The target is a BNR/Asp-box repeat protein.

Target sequence: MEAVFYNFEKTKDGGTTWTEVNGDPFDQNMGVAEGLLFFTNDFGFAGLTYASEDFSMLYVTKDGGETFERLELPLDTVTELPSESAELGFTIEDYDYHTMPQIVDGKMEIYLQTDAMEQQGIIFQSEDNGVTWEYAGCKE

Starting minibinder sequence: MIKIIKIKYKNISVSVVEGDKGMFVSLIIPDDFDKKKIYKFVIELLEKNGEEDAAEILKETKNDTVYYIHDYKKR

Co-folded model of the target and the binder:
Amino acid sequence: MEAVFYNFEKTKDGGTTWTEVNGDPFDQNMGVAEGLLFFTNDFGFAGLTYASEDFSMLYVTKDGGETFERLELPLDTVTELPSESAELGFTIEDYDYHTMPQIVDGKMEIYLQTDAMEQQGIIFQSEDNGVTWEYAGCKE
Amino acid sequence: MIKIIKIKYKNISVSVVEGDKGMFVSLIIPDDFDKKKIYKFVIELLEKNGEEDAAEILKETKNDTVYYIHDYKKR
Repeated sequence: MEAVFYNFEKTKDGGTTWTEVNGDPFDQNMGVAEGLLFFTNDFGFAGLTYASEDFSMLYVTKDGGETFERLELPLDTVTELPSESAELGFTIEDYDYHTMPQIVDGKMEIYLQTDAMEQQGIIFQSEDNGVTWEYAGCKE
Repeated sequence: MIKIIKIKYKNISVSVVEGDKGMFVSLIIPDDFDKKKIYKFVIELLEKNGEEDAAEILKETKNDTVYYIHDYKKR
């Protein structure tokens, strides 16, 4: 099985010259890069997925991509799971696919799903552009 | 108001954020992509997908916009 690695690079002159900022943004985790988003020069998100998109890791940078850290969401505040969980026997540990951030009604949202294709998920919202996150119910 | 534009073209993913702090462009590209052409590529992709306002902003900010990429490393 061939190893796949990613470089994180940037250009400030439209691609004429490039700066390698991080030669191992996923800290030796192997997988498929699923997304990359920056909201400021310093703040962004990177996603890595595995195993037919049943599992993903979401990383955050606050230093322009020099480092990426695993995003930590307050899972212990989740009080209800999506309705599918009772029918299919899911527990919170099965909700391990992180969607890339999106903007919904002026708030940043991330969903935890059982895989990339699911419609149901656990909602986490941020009102401070990704600095803090709160459980906000379920998407059905 | 923040707007996120996501376009997939072949095996390339492009995300453009039009945010309060300016415009930010992020890509995931294969190892055979000609990185010297990234400016022209993103402009043309935005235009072809009906995002002409975003393309005009990039033309006006060519030397002020930072592009961020993950590129595939052969091992």

All structures and binding effects described here are computed predictions rather than measurements.

## Variant 1

Binder N63 only grazes target K12 and D13. Is N63->D worth making?

Result: Not for binding; little change is expected. D63 still grazes target K12, suggesting a peripheral position. The starting design remains the reference, the best so far, on which replacements are made.

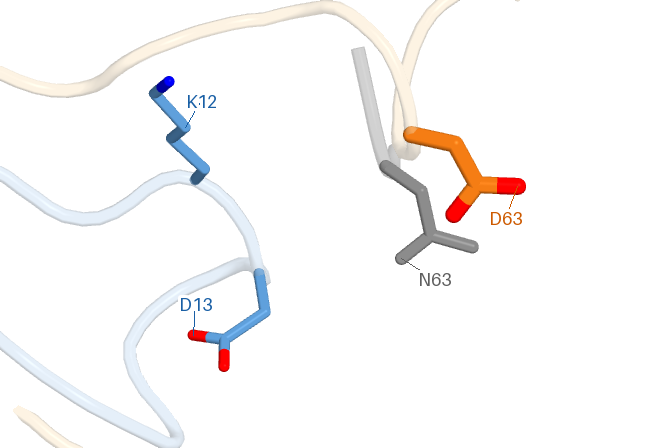
N63->D is shown near target K12 and D13, with the old side chain gray, the new one orange and target residues blue. Each close-up shows one of several predicted models, with close polar atoms joined by dashes; the text follows the consensus of the predictions, so the two can differ.

## Variant 2

Binder Y68 rests against target F8, K10 and F38 and hydrogen-bonds to N41, while binder Y72 touches target V4. What would you expect from Y68->L with Y72->V?

Result: Expect roughly unchanged binding, so the reference stays. L68 now meets target E9 and W18, and V72 pairs with the backbone of target F5. The binder's fourth strand appears to slip along the target, trading old contacts for new ones.

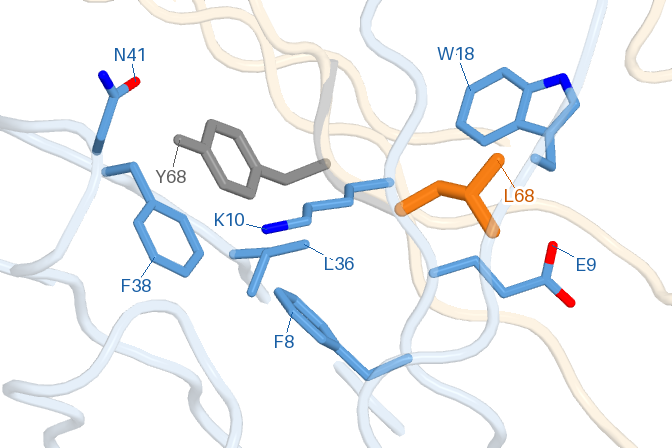
Y68->L is shown with target F8, E9, K10, W18 and F38.

## Variant 3

Binder Y68 hydrogen-bonds to target N41, and binder I69 lies against target E9 and W18. Which way does affinity move with Y68->F and I69->H?

Result: It is predicted to stay about level, and neither replacement is kept. F68 loses the hydrogen bonds but still contacts target F8, K10 and F38, while H69 keeps the isoleucine's partners. Ring packing may matter more here than the hydroxyl.

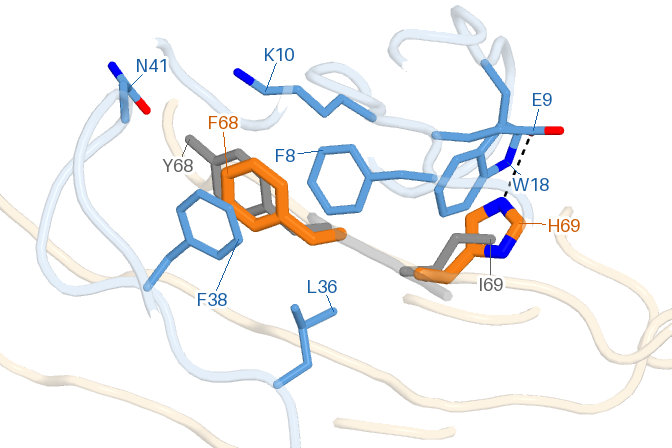
Y68->F and I69->H are shown with target F8, E9, W18, F38 and N41.

## Variant 4

Binder G19 has no lasting target contact, while binder I69 touches target E9 and W18. Is the variant with G19->N and I69->L a stronger binder?

Result: Yes, it is predicted to be stronger and becomes the reference. N19 hydrogen-bonds to the backbone of target F39, binder K21 reaches target T40, and L69 keeps the same partners. The new amide plausibly helps, but neither replacement is tested alone.

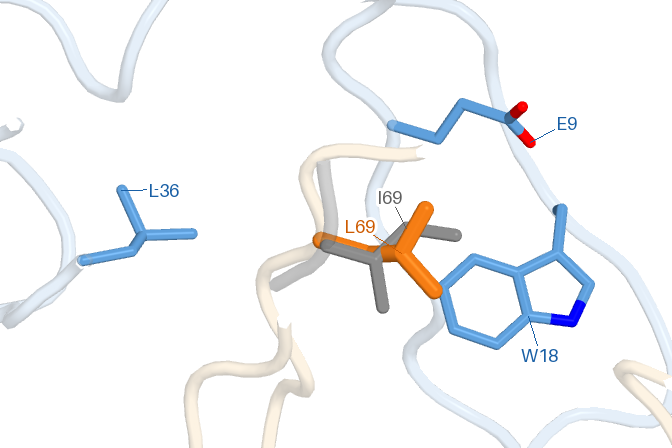
I69->L is shown with target E9, W18 and L36.

## Variant 5

Binder I28 sits against target A33, G35 and L36, and binder L69 against target E9 and W18. Are I28->F and L69->W worthwhile?

Result: Probably not; binding is predicted to fall, and the reference stands. F28 adds target Y6, while W69 moves to target Y6, F8, F26 and L36, losing the backbone bond to E9. The larger rings may disturb the strand pairing.

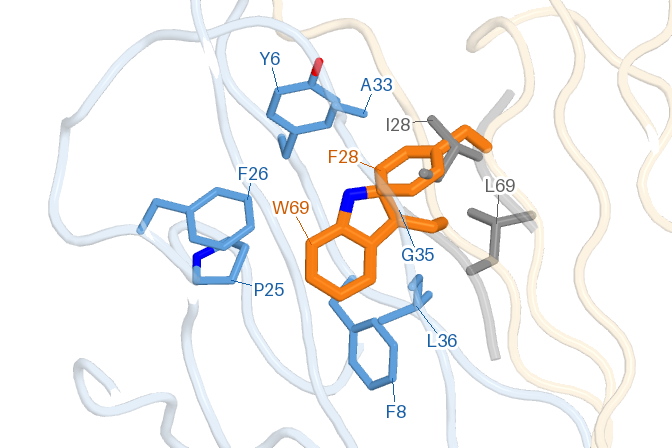
I28->F and L69->W are shown with target Y6, F8, F26 and L36.

## Variant 6

The binder's terminal residue, R75, only brushes target F5. What should happen with R75->N?

Result: Expect stronger binding, probably; this becomes the reference. N75 hydrogen-bonds to target E2, so a short amide seems well placed to secure the binder's tail.

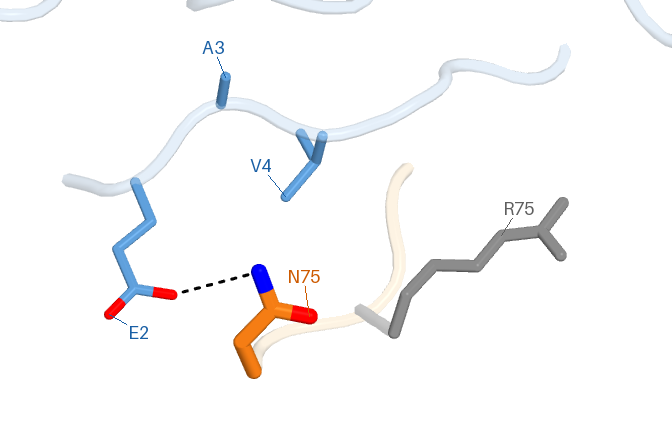
R75->N is shown near target E2, A3 and V4, with the old binder laid onto the new pose.

## Variant 7

Binder I4 contacts target L37, F39 and I103, and binder F24 covers target F38 through N41. Where does affinity go with I4->L and F24->K?

Result: Sharply downward in the prediction, so both are discarded. L4 retains only target L37, and K24 loses target F39. Reshaping one side chain and charging the other probably leaves this hydrophobic patch poorly covered.

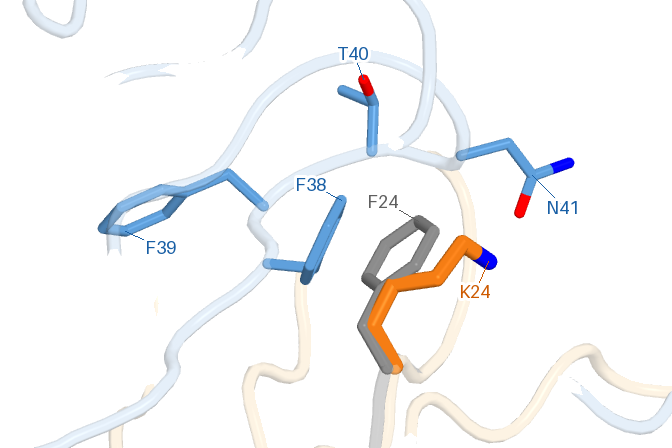
F24->K is shown with target F38, F39, T40 and N41.

## Variant 8

Binder Y68 nestles among target F8, K10, F38 and N41. Does Y68->I make a stronger binder?

Result: No, it is predicted to be weaker and is not kept. I68 gives up these partners for target E9 and W18, suggesting a slipped strand. Variant 2 tolerates a similar slip, so the contacts alone do not explain the loss.

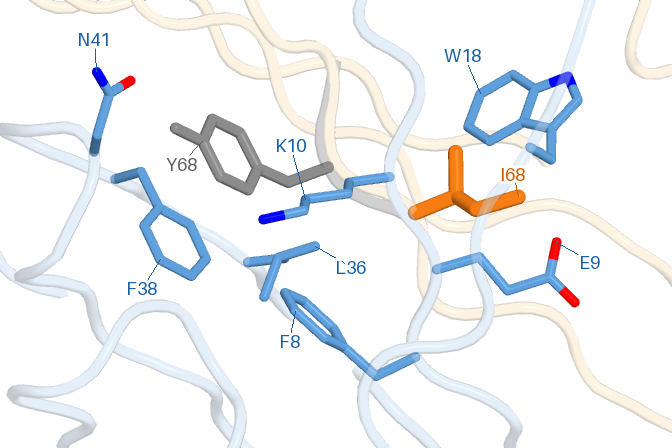
Y68->I is shown with target F8, E9, W18, F38 and N41.

## Variant 9

Binder N19 hydrogen-bonds to the backbone of target F39, and binder N75 to target E2. Is it worth trying N19->Y with N75->H?

Result: Probably not; predicted binding drops, and both asparagines stay. Y19 preserves its bond, but H75 has no stable contact, and binder I2 and K21 lose target F39 and T40, respectively. Either replacement could be responsible.

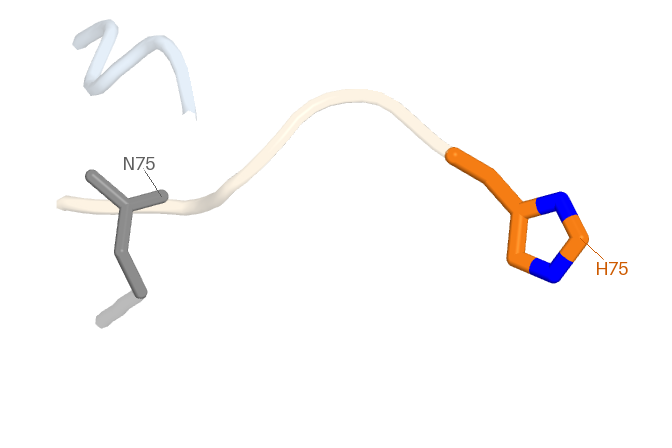
N75->H is shown with the old binder laid onto the new pose and no target residue near enough to draw.

## Variant 10

Binder S26 touches target L36, and binder Y72 touches target M1, V4 and Y6. What would you expect from S26->D with Y72->L?

Result: Expect weaker binding, likely; the reference holds. D26 adds target L37 and F38, including a hydrogen bond to the backbone, while L72 keeps only target Y6. A charge among nonpolar residues and the loss of the ring may both be costly.

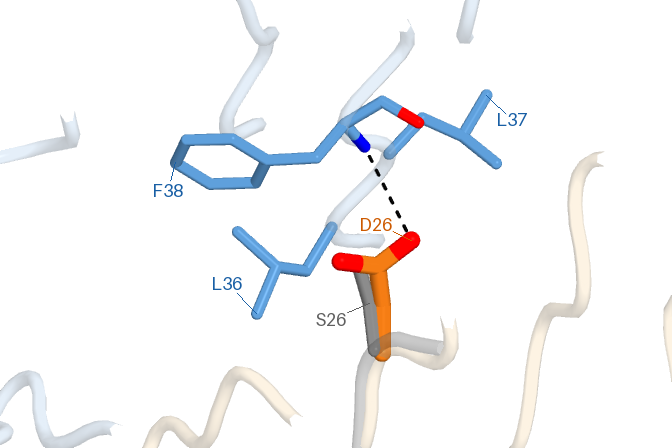
S26->D is shown with target L36, L37 and F38.

## Variant 11

Binder D71 pairs backbone to backbone with target N7, near the like charge of target E9. Which direction does affinity take with D71->E?

Result: Downward, as modelled, so D71 stays. E71 loses the pairing and only skims target V4 and F5, while binder Y68 and L69 also lose contacts. With charge unchanged, the extra length probably unsettles the strand.

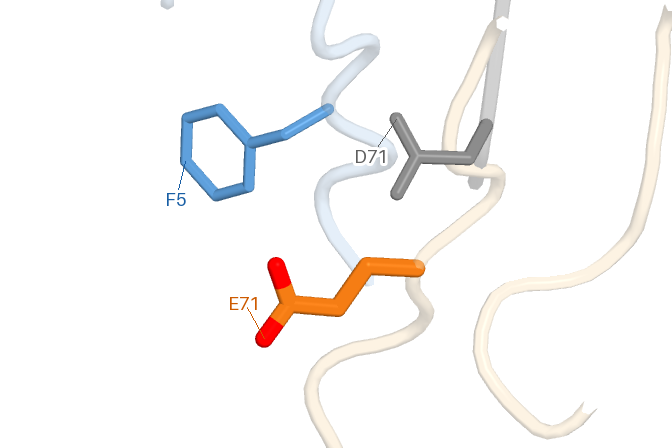
D71->E is shown near target F5, with the old binder laid onto the new pose.

## Variant 12

Binder Y67 pairs with target T11 and touches G14, while binder Y68 contacts target F8, K10, F38 and N41. Do Y67->R and Y68->E strengthen binding?

Result: No, predicted binding is far weaker, and neither is kept. The binder sits differently, with neither new residue in steady contact. Exchanging both rings for charges likely removes an anchor of the strand.

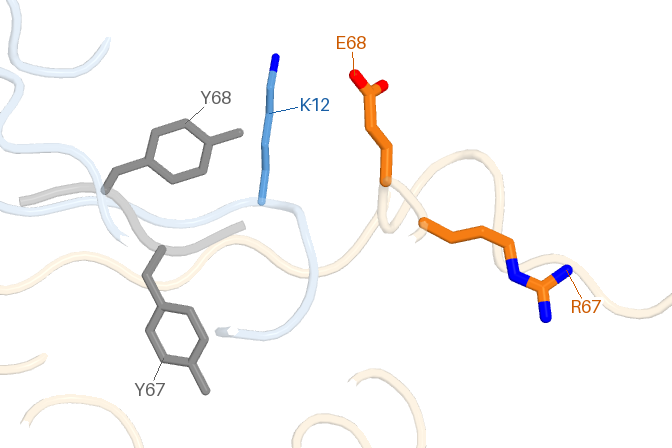
Y67->R and Y68->E are shown near target K12, with the old binder laid onto the new pose.

## Variant 13

Binder F24 lies across target F38 through N41, and binder S26 meets target L36. Are F24->L and S26->K worth making?

Result: Probably not; a large loss is predicted, and the reference stays. The binder's placement is too uncertain to assign contacts. Removing a ring while adding a long, charged side chain may spoil the hydrophobic fit.

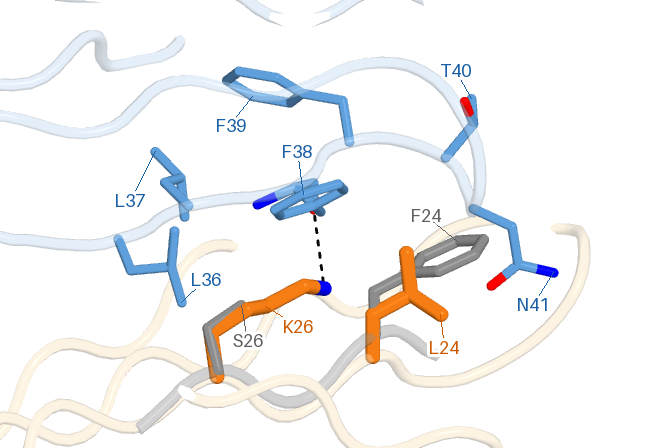
F24->L and S26->K are shown with target L36 through N41.

## Variant 14

Binder K21 leans on target T40, and binder I38 on target W18. What should follow from K21->I with I38->V?

Result: Expect weaker binding; neither is carried forward. The binder shifts, I21 merely brushes target F39 and T40, and V38 loses target W18. The shorter side chains may lack the necessary reach.

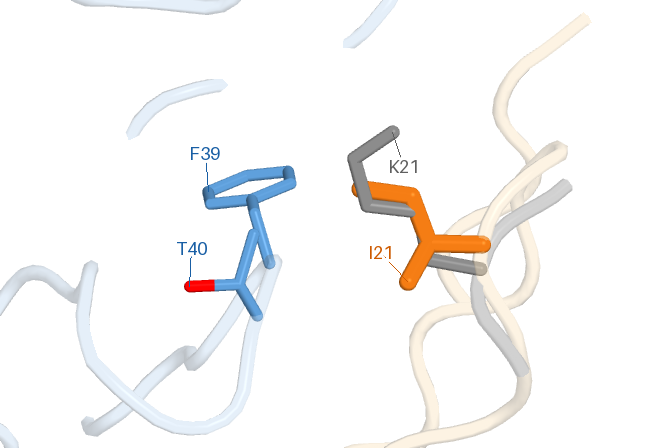
K21->I is shown with target F39 and T40.

## Variant 15

Binder S26 contacts only target L36. Which way does S26->M move affinity?

Result: Steeply downward, by prediction, so serine stays. M26 reaches target F8, K10 and F38 as the binder shifts, and binder I2 and I4 lose target I103. Methionine seems too large for the original arrangement.

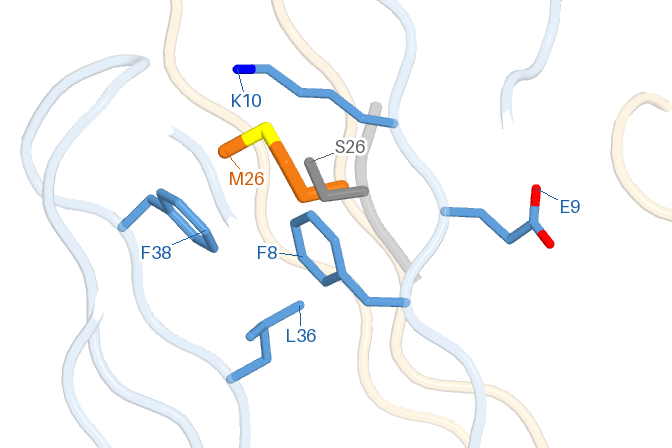
S26->M is shown with target F8, K10, L36 and F38, the old binder laid onto the new pose.

## Variant 16

Binder F24 spans target F38, F39, T40 and N41. Is the F24->M variant a stronger binder?

Result: No, it is computed to be weaker, and F24 stays. M24 loses target F39, as K24 does in variant 7. Hydrophobicity alone seems insufficient without the broad ring.

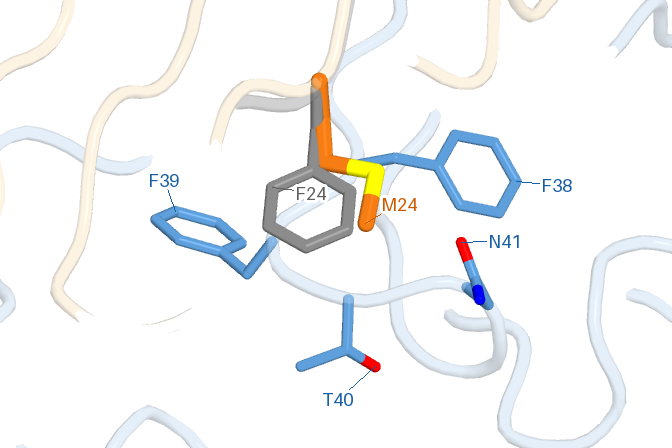
F24->M is shown with target F38 through N41.

## Variant 17

Binder I4 meets target L37, F39 and I103, and binder I28 meets target A33, G35 and L36. Is I4->T with I28->M worthwhile?

Result: Probably not; predicted binding falls greatly, and both are dropped. T4 only grazes target L37, and M28 loses target L36. Poorer hydrophobic packing is the likely cause, though each replacement's share is unknown.

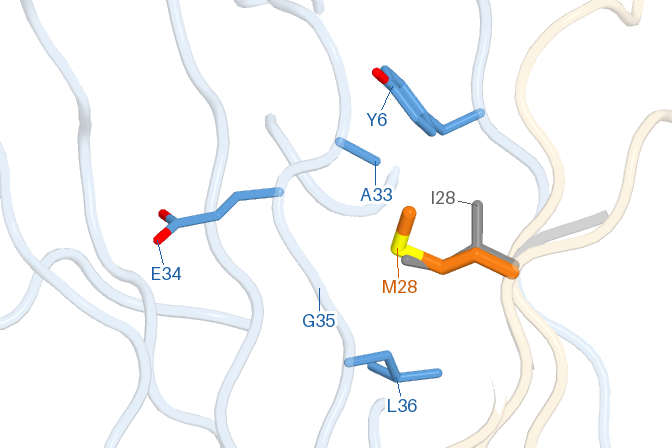
I28->M is shown with target Y6 and A33 through L36.

## What this target wants

The best design is variant 6, carrying G19->N, I69->L and R75->N. It is predicted to bind far better than the start, with a confidently modelled interface.

Final sequence: MIKIIKIKYKNISVSVVENDKGMFVSLIIPDDFDKKKIYKFVIELLEKNGEEDAAEILKETKNDTVYYLHDYKKN

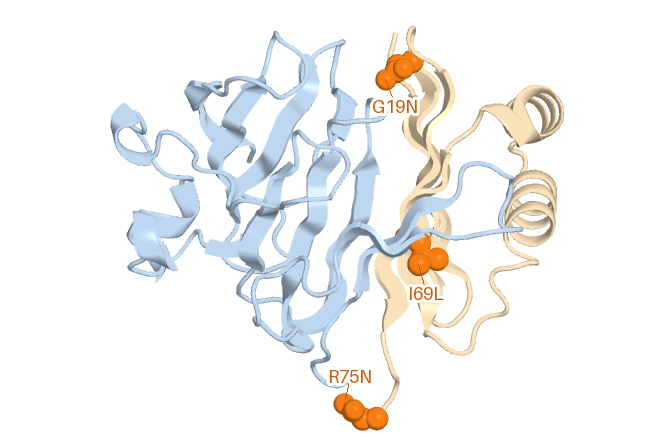
The final complex is shown with the target pale blue, the binder pale orange and side chains that differ from the start as orange spheres.

The predictions favor a binder strand in which Y67, L69 and D71 pair with the backbone of target T11, E9 and N7. An aromatic ring at binder position 68 preserves packing against target F8, K10 and F38, and position 71 suits aspartate better than glutamate.

They also favor close cover of target L36 through F39 and I103, supplied by isoleucines at binder positions 4 and 28, phenylalanine at 24 and a small, neutral serine at 26. At the edges, binder N75 and possibly N19 add useful hydrogen bonds, while binder K21 and I38 reach target T40 and W18. Several of these preferences rest on paired replacements and are therefore tentative.

The predictions argue against charge at binder positions 24, 26, 67 and 68, bulk at 26, large rings at 28 and 69 together, and changes that uncover target F39.